# Reshaping a minibinder against thioredoxin reductase

The target is thioredoxin reductase from a candidate-phylum bacterium: MNRQYDLIIIGAGPAGLTAAIYAGRALLNTLLLERALPGGQLNETDCVENFPGFEEQISGPQLMGQMKRQAERFGAKIEIADVTAISVEGELLSVTSDSGTRFTRTIIVATGTKPRELTAAGAAKFKGRGLSYCATCDGYFFREKRILEVGAGDAGLTEALFLTKFVESVGIVVRHPQHAPNAFRAAPLLRRRAEENPKVHFLWNRVVTEILGEARLKAAKLKDLATGEEETIAIDGIFVNIGHIPATAFLRNILSLDEQGYIITDNRLQTNIPGIFAAGDVRSGVNRYAQAVVAASDGAITAIEVEKYLADRR

The starting binder is a 64-residue miniprotein with three helices: MAKKKYTYDEMYEIQIEARKMFYENGLAGGSLLDDFMDEFRKGDHKNVEEAIKDFIKKKKELNK

Backbone model:
Amino acid sequence: MNRQYDLIIIGAGPAGLTAAIYAGRALLNTLLLERALPGGQLNETDCVENFPGFEEQISGPQLMGQMKRQAERFGAKIEIADVTAISVEGELLSVTSDSGTRFTRTIIVATGTKPRELTAAGAAKFKGRGLSYCATCDGYFFREKRILEVGAGDAGLTEALFLTKFVESVGIVVRHPQHAPNAFRAAPLLRRRAEENPKVHFLWNRVVTEILGEARLKAAKLKDLATGEEETIAIDGIFVNIGHIPATAFLRNILSLDEQGYIITDNRLQTNIPGIFAAGDVRSGVNRYAQAVVAASDGAITAIEVEKYLADRR
Amino acid sequence: MAKKKYTYDEMYEIQIEARKMFYENGLAGGSLLDDFMDEFRKGDHKNVEEAIKDFIKKKKELNK
Repeated sequence: MNRQYDLIIIGAGPAGLTAAIYAGRALLNTLLLERALPGGQLNETDCVENFPGFEEQISGPQLMGQMKRQAERFGAKIEIADVTAISVEGELLSVTSDSGTRFTRTIIVATGTKPRELTAAGAAKFKGRGLSYCATCDGYFFREKRILEVGAGDAGLTEALFLTKFVESVGIVVRHPQHAPNAFRAAPLLRRRAEENPKVHFLWNRVVTEILGEARLKAAKLKDLATGEEETIAIDGIFVNIGHIPATAFLRNILSLDEQGYIITDNRLQTNIPGIFAAGDVRSGVNRYAQAVVAASDGAITAIEVEKYLADRR
Repeated sequence: MAKKKYTYDEMYEIQIEARKMFYENGLAGGSLLDDFMDEFRKGDHKNVEEAIKDFIKKKKELNK
């Protein structure tokens, strides 16, 4: 039998789980759908020091596990499903997944983001065999190795500095000349720390075009953007942090998205479609903070606004 | 027969085991986890350890 819900939440990161907690406390019949990676990106972090209420550090898995159990105690149902479409169905909304179509009065989209992948030749081949998108996951695996960091924003420089705890050296690949006004997009303090670290060096005005090796990555080919010339350097690993892609491809024909694919909302986190809200890193504007507490705040706000929305439509 | 559906908690435990086995086999497991979990969810796997081993084997065969 098809079941009608008050609320379907898409995505089980901090925003989605917080929304489920609040919706459950409001006694809404709530279903939370998560595609494949329970706990989202936070699940891959061993140490979270900045989530309020935890005076000592907590692991990402512990934090997400506690939030998930909290949501379930208030009656939210949590299922694994890959949502592929949402639609307006008269007075209701539908959510279509690999487990069928569900009908609901409201939707919160909390699908988050995923790392933008490096497009160099060989990147797919060496993913996990020298190429990594997660320094906190994989950093120790590269102990005493020479590595490149692709990405010179705040996250890239933070990652490079973190990696210096484990690795022999970090080469930061920067796609701008050294003295260009936009050579760094990172905060001045992070730039200074990277410039002053003896394990860190910069490869200015370069892009990685190819990754080379056999059983594992052994070299990278870099292109000098000024001359067009290519140089192959011996390297043991490459870490990539070049931004994120919002998980919104399935929404592009129904919701208003910004130029980068993030969901546009008003100040109450409502989308362009009545009854559909967005929360967390998937939302335009909030995405620049990339913090679990900010995502959780969005989750709480959307659940409160959903309750108001439903009360007005009795 | 219906395809086996794993609960959220079961999938959570599966990803922990997969990451561990990836590292034990010389793979940077953190970066492969999302790919494995997506493939695992789409498949009809009744033996978790075997599915992980198959994924590892496939990744290592790209070395030839």

At the site, binder helix 1 lies against target P38, N43, P61 and I80, and helix 2 reaches target R35. The loop joining these helices, here called the central loop, runs past target G128, S132 and D138, while helix 3 ends near target R129. All structures and binding outcomes here come from computation, and none has been measured.

Each variant is built on the running best, initially the starting design. Mutations always refer to the binder, and target residues are labelled as such.

## Helices 1 and 2 and the loop between them

We begin with Q15E. Q15, in helix 1, hydrogen-bonds to target N43 and the backbone of target P38. If we introduce this mutation, what we see is far looser predicted binding. The variant cannot be placed reliably on the target. Glutamate lacks glutamine's hydrogen-bond donor and brings a charge, either of which could be the cause.

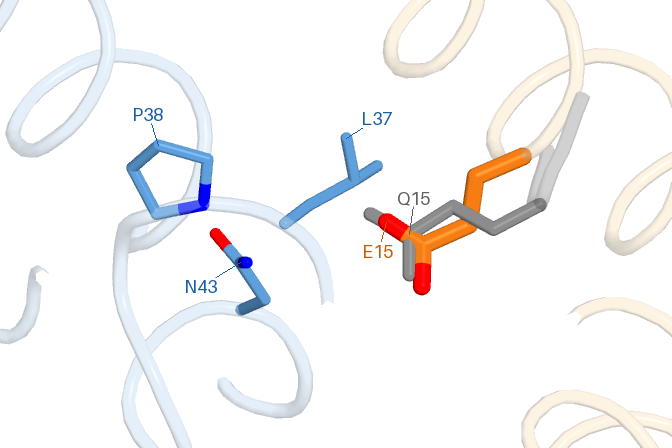
Q15E beside target L37, P38 and N43, with the old side chain gray, the new one orange and target residues blue. Throughout, dashed lines are the polar contacts of just the one model drawn; the description keeps to bonds found in a majority of the models.

Next is D9Q+G30K. D9 in helix 1 forms a salt bridge with target K68, and the backbone of loop residue G30 hydrogen-bonds to target D138. With both mutations in place, predicted binding falls steeply, and no dependable bound structure emerges. The lost bridge or a crowded loop could be responsible.

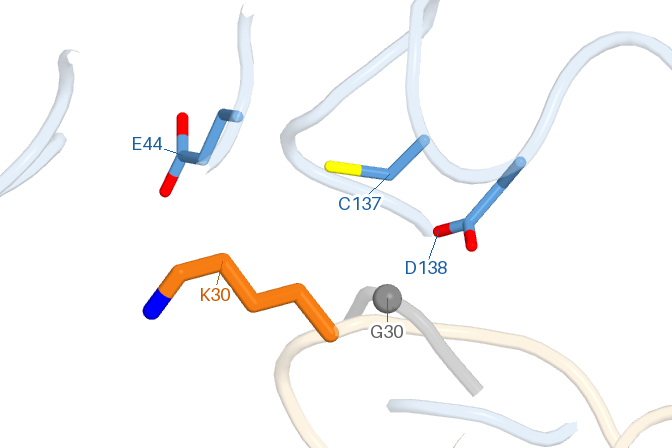
G30K with target E44, C137 and D138.

In R19Y+R41P, helix 1 residue R19 only grazes target N43, E44 and C137. R41 in helix 2 rests against target R35, A36 and I80 and forms salt bridges with target D82 and D98. The computed result is a large loss of binding relative to the running best. The bound arrangement is uncertain. Proline may disrupt helix 2, although the tyrosine could also contribute.

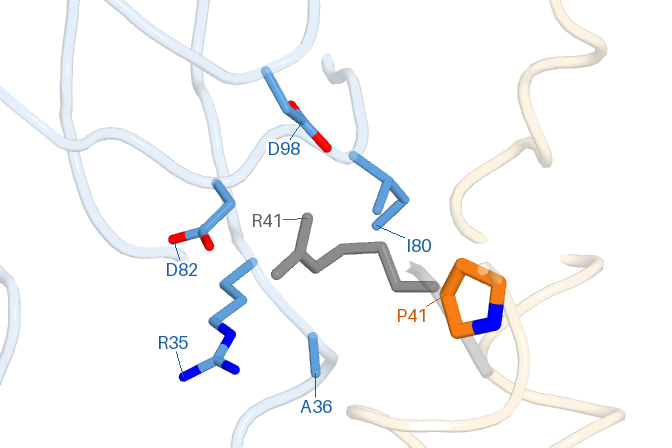
R41P with target R35, A36, I80, D82 and D98.

M11A+D34A trims M11, which sits against target P38 and I80 from helix 1, and D34, which pairs with target R35 from helix 2. Modelled binding is essentially unaffected, and the starting design stays. A11 still touches target P38, the D34 salt bridge disappears, and binder Y6 and R19 pick up target I80 and D46, respectively. The trimmed contacts seem dispensable or easily compensated.

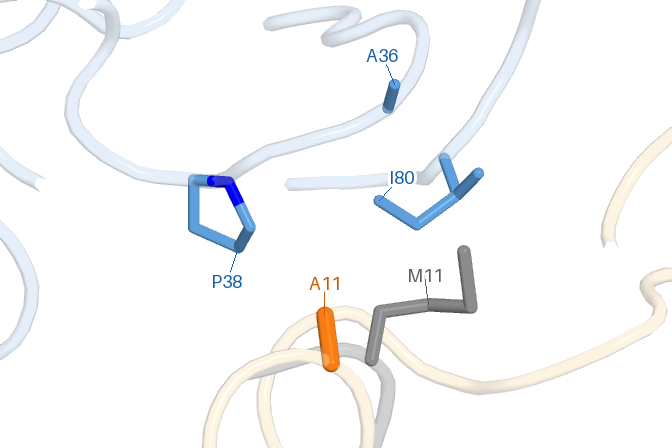
M11A with target A36, P38 and I80.

D9P+S31E changes the partner of target K68 along with loop residue S31, which hydrogen-bonds to target S132, D138 and the Y133 backbone. With this pair, the binder is expected to bind far less tightly. There is no trustworthy complex to inspect, but proline may distort helix 1, and glutamate may be repelled by target D138.

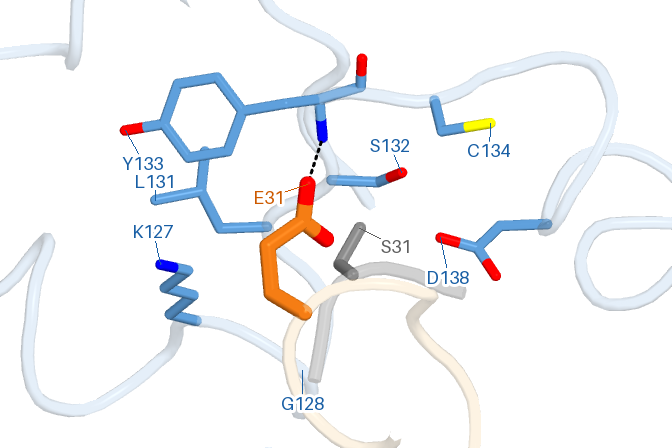
S31E with target K127, S132, Y133 and D138.

## The central loop and helix 3

A28L alters a loop residue that shares a backbone hydrogen bond with target G128 and touches target D138 and F141. If it goes ahead, the running best is predicted to be outperformed, so we carry A28L forward. Leucine keeps the backbone bond and reaches target G130 and F142, while binder K59 gains hydrogen bonds to the target backbone at A124 and K127. The larger nonpolar side chain probably fills space that alanine leaves empty.

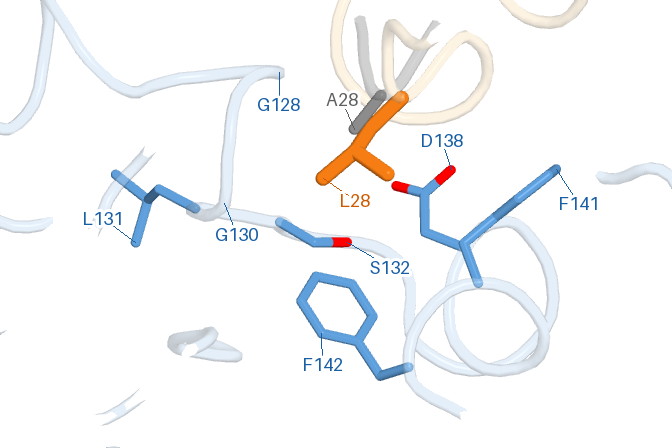
A28L with target G128, G130, D138, F141 and F142.

K60Y replaces a helix 3 lysine that only brushes target R129. If we introduce it, we see tighter predicted binding, and it joins A28L in the running best. The tyrosine makes only light contact with target R129 and A215. Binder G26 and K59 gain hydrogen bonds to target R216 and K125, respectively, while binder N63 lets go of target A215. The tyrosine's own contacts do not explain the gain, which may be indirect.

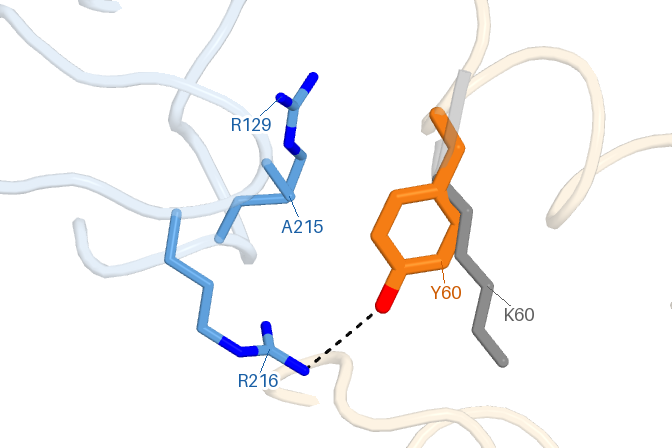
K60Y with target R129, A215 and R216.

G29V+S31G returns to the loop, where G29 hardly meets target D138 and S31 hydrogen-bonds to target S132, Y133 and D138. With the pair in place, predicted binding rises, and both mutations are kept. V29 leans on target C137, and its backbone bonds to target D138. The G31 backbone bonds to target K127, and binder G30 now pairs backbone to backbone with target Y133. The loop may settle closer through its main chain, though neither mutation can be credited alone.

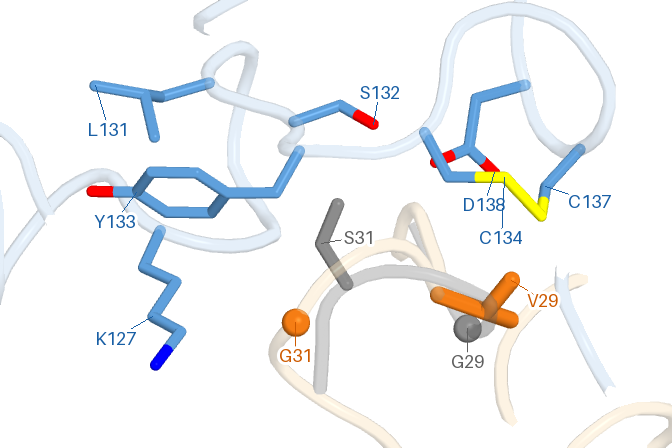
G29V+S31G with target K127, S132, Y133, C137 and D138.

G30H+D38T changes that G30, whose backbone bonds to target Y133 and D138, and helix 2 residue D38, which forms a salt bridge with target R35. The computed result is a loss of binding relative to the running best. H30 touches target C134 and C137 but gives up the backbone bonds, and T38 offers target R35 only a hydrogen bond. Binder Y23 also loses its bonds to target C137 and D138. As with G30K, a side chain here may displace the loop, but neither substitution is tested alone.

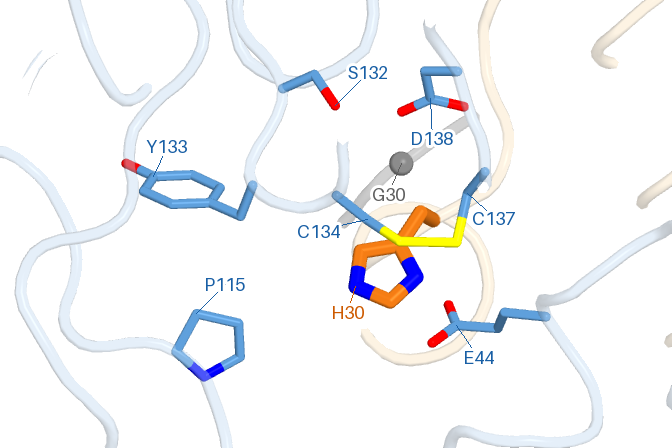
G30H with target Y133, C134, C137 and D138.

Now consider L28T. In the running best, L28 nestles among target G128, G130, S132, D138, F141 and F142. Modelled binding is diminished by the mutation. Threonine adds a hydrogen bond to the target G128 backbone but no longer lies against target G130 or S132, and binder K59 loses hydrogen bonds. A larger, nonpolar side chain appears to suit this hollow better.

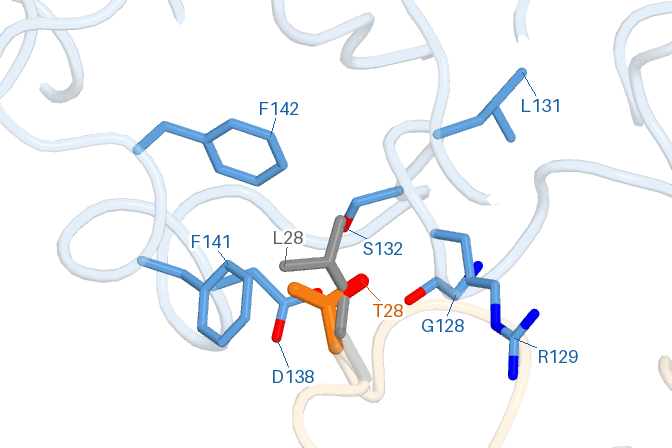
L28T with target G128, S132, D138, F141 and F142.

## The start of helix 1

In Y6G+Y8R, Y6 precedes helix 1 and just skims target I80, while Y8 lies within the helix against target P38, K68 and I78. With these mutations, the binder is expected to bind less tightly. G6 remains marginal, and R8 hydrogen-bonds to target N43 and still touches target K68. However, binder positions 8, 11 and 12 all lose their packing with target P38, and binder D9 loses its salt bridge. The Y8 ring may organize this patch, although glycine could also loosen the chain.

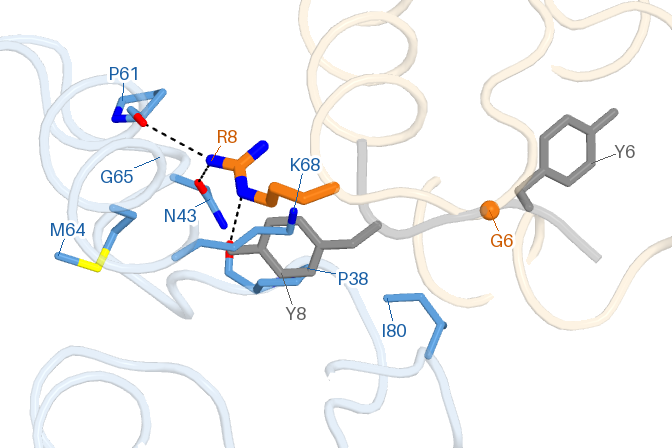
Y6G+Y8R with target P38, N43, K68 and I80.

## Around target G128 and R35

L28Q+L32N changes the leucine in the hollow and helix 2 residue L32, both of which touch target G128. If it goes ahead, the running best is predicted to remain by far the better binder. Q28 adds hydrogen bonds to target G130, L131 and D138, and N32 bonds to the target G128 backbone, while binder Y23 and G26 lose hydrogen bonds. The new bonds probably fail to repay the cost of taking polar groups out of water.

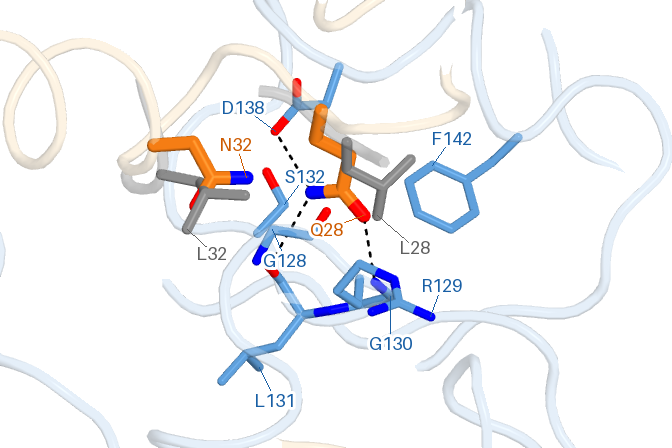
L28Q+L32N with target G128, G130, L131 and D138.

L62E lies just beyond helix 3, where L62 has only glancing contact with target K125 and R129. If we introduce it, predicted binding holds about steady, and we retain leucine. Glutamate stays at the fringe of target A124, K125 and R129 without forming a salt bridge, so the position is probably too peripheral to matter much.

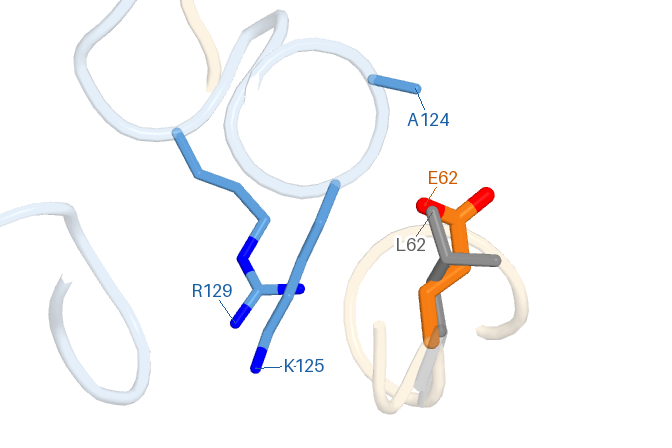
L62E with target A124, K125 and R129.

R41S shortens the arginine that spans target R35, A36 and I80 and pairs with target D82 and D98. With serine in place, predicted binding stays roughly level, and the running best is unchanged. S41 touches only target A36, while binder K3 pairs with target D98 and binder K5 bonds to the target I80 backbone, perhaps compensating. This suggests that R19Y+R41P suffers from something other than the loss of R41's contacts.

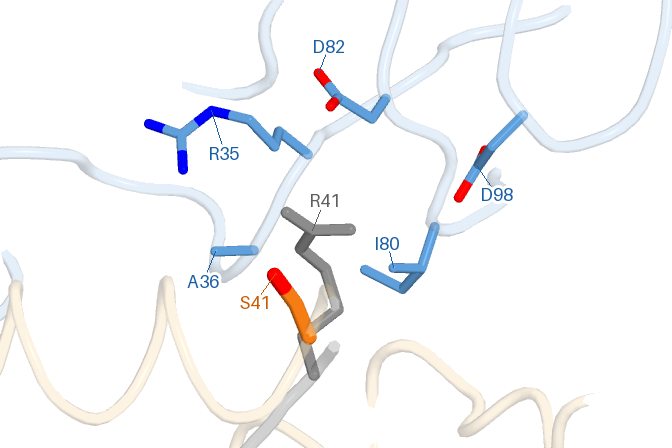
R41S with target R35, A36, I80, D82 and D98.

L32R changes only the helix 2 leucine resting on target G128. When binding is computed, the result is a loss relative to the running best. Arginine hydrogen-bonds to the target backbone at A124 and K127 but brings its positive charge close to that lysine, and binder K59 loses its bonds to target A124 and K125. Repulsion and the loss of a nonpolar contact are plausible causes.

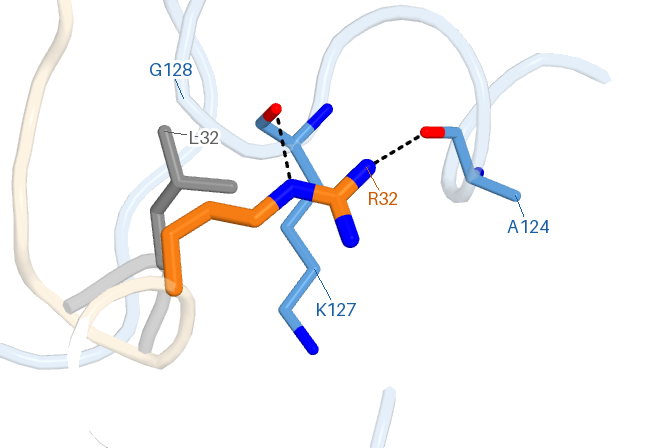
L32R with target A124, K127 and G128.

## The whole interface

The best design overall carries A28L+G29V+S31G+K60Y. Its interface is modelled with confidence, and it is predicted to bind far better than the start.

Its sequence is: MAKKKYTYDEMYEIQIEARKMFYENGLLVGGLLDDFMDEFRKGDHKNVEEAIKDFIKKKYELNK

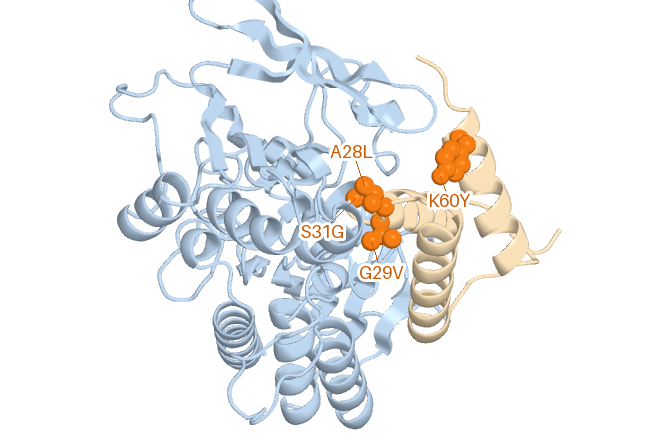
The final complex, with the target pale blue, the binder pale orange and side chains that differ from the start shown as orange spheres.

The predictions favor a central loop that combines nonpolar side chains with backbone hydrogen bonds. That means leucine at binder position 28, near target F141 and F142, then valine at 29 against target C137 together with glycines at 30 and 31. Leucine is preferred at 32. In helix 3, K59 bonds to the target backbone, and tyrosine is favored over lysine at 60 for unclear reasons.

In helix 1, the predictions favor a neutral glutamine at 15 beside target N43, and probably an aromatic ring at 8 against target P38. Binder M11, D34, R41 and L62 tolerate the changes in M11A+D34A, R41S and L62E, so even a well-connected residue can be replaceable.

The predictions disfavor a negative charge at 15, a positive charge at 32 and polar replacements for L28, even when these add hydrogen bonds. On the evidence of paired mutations only, they also argue against helix prolines, bulky side chains at 30 and glutamate at 31.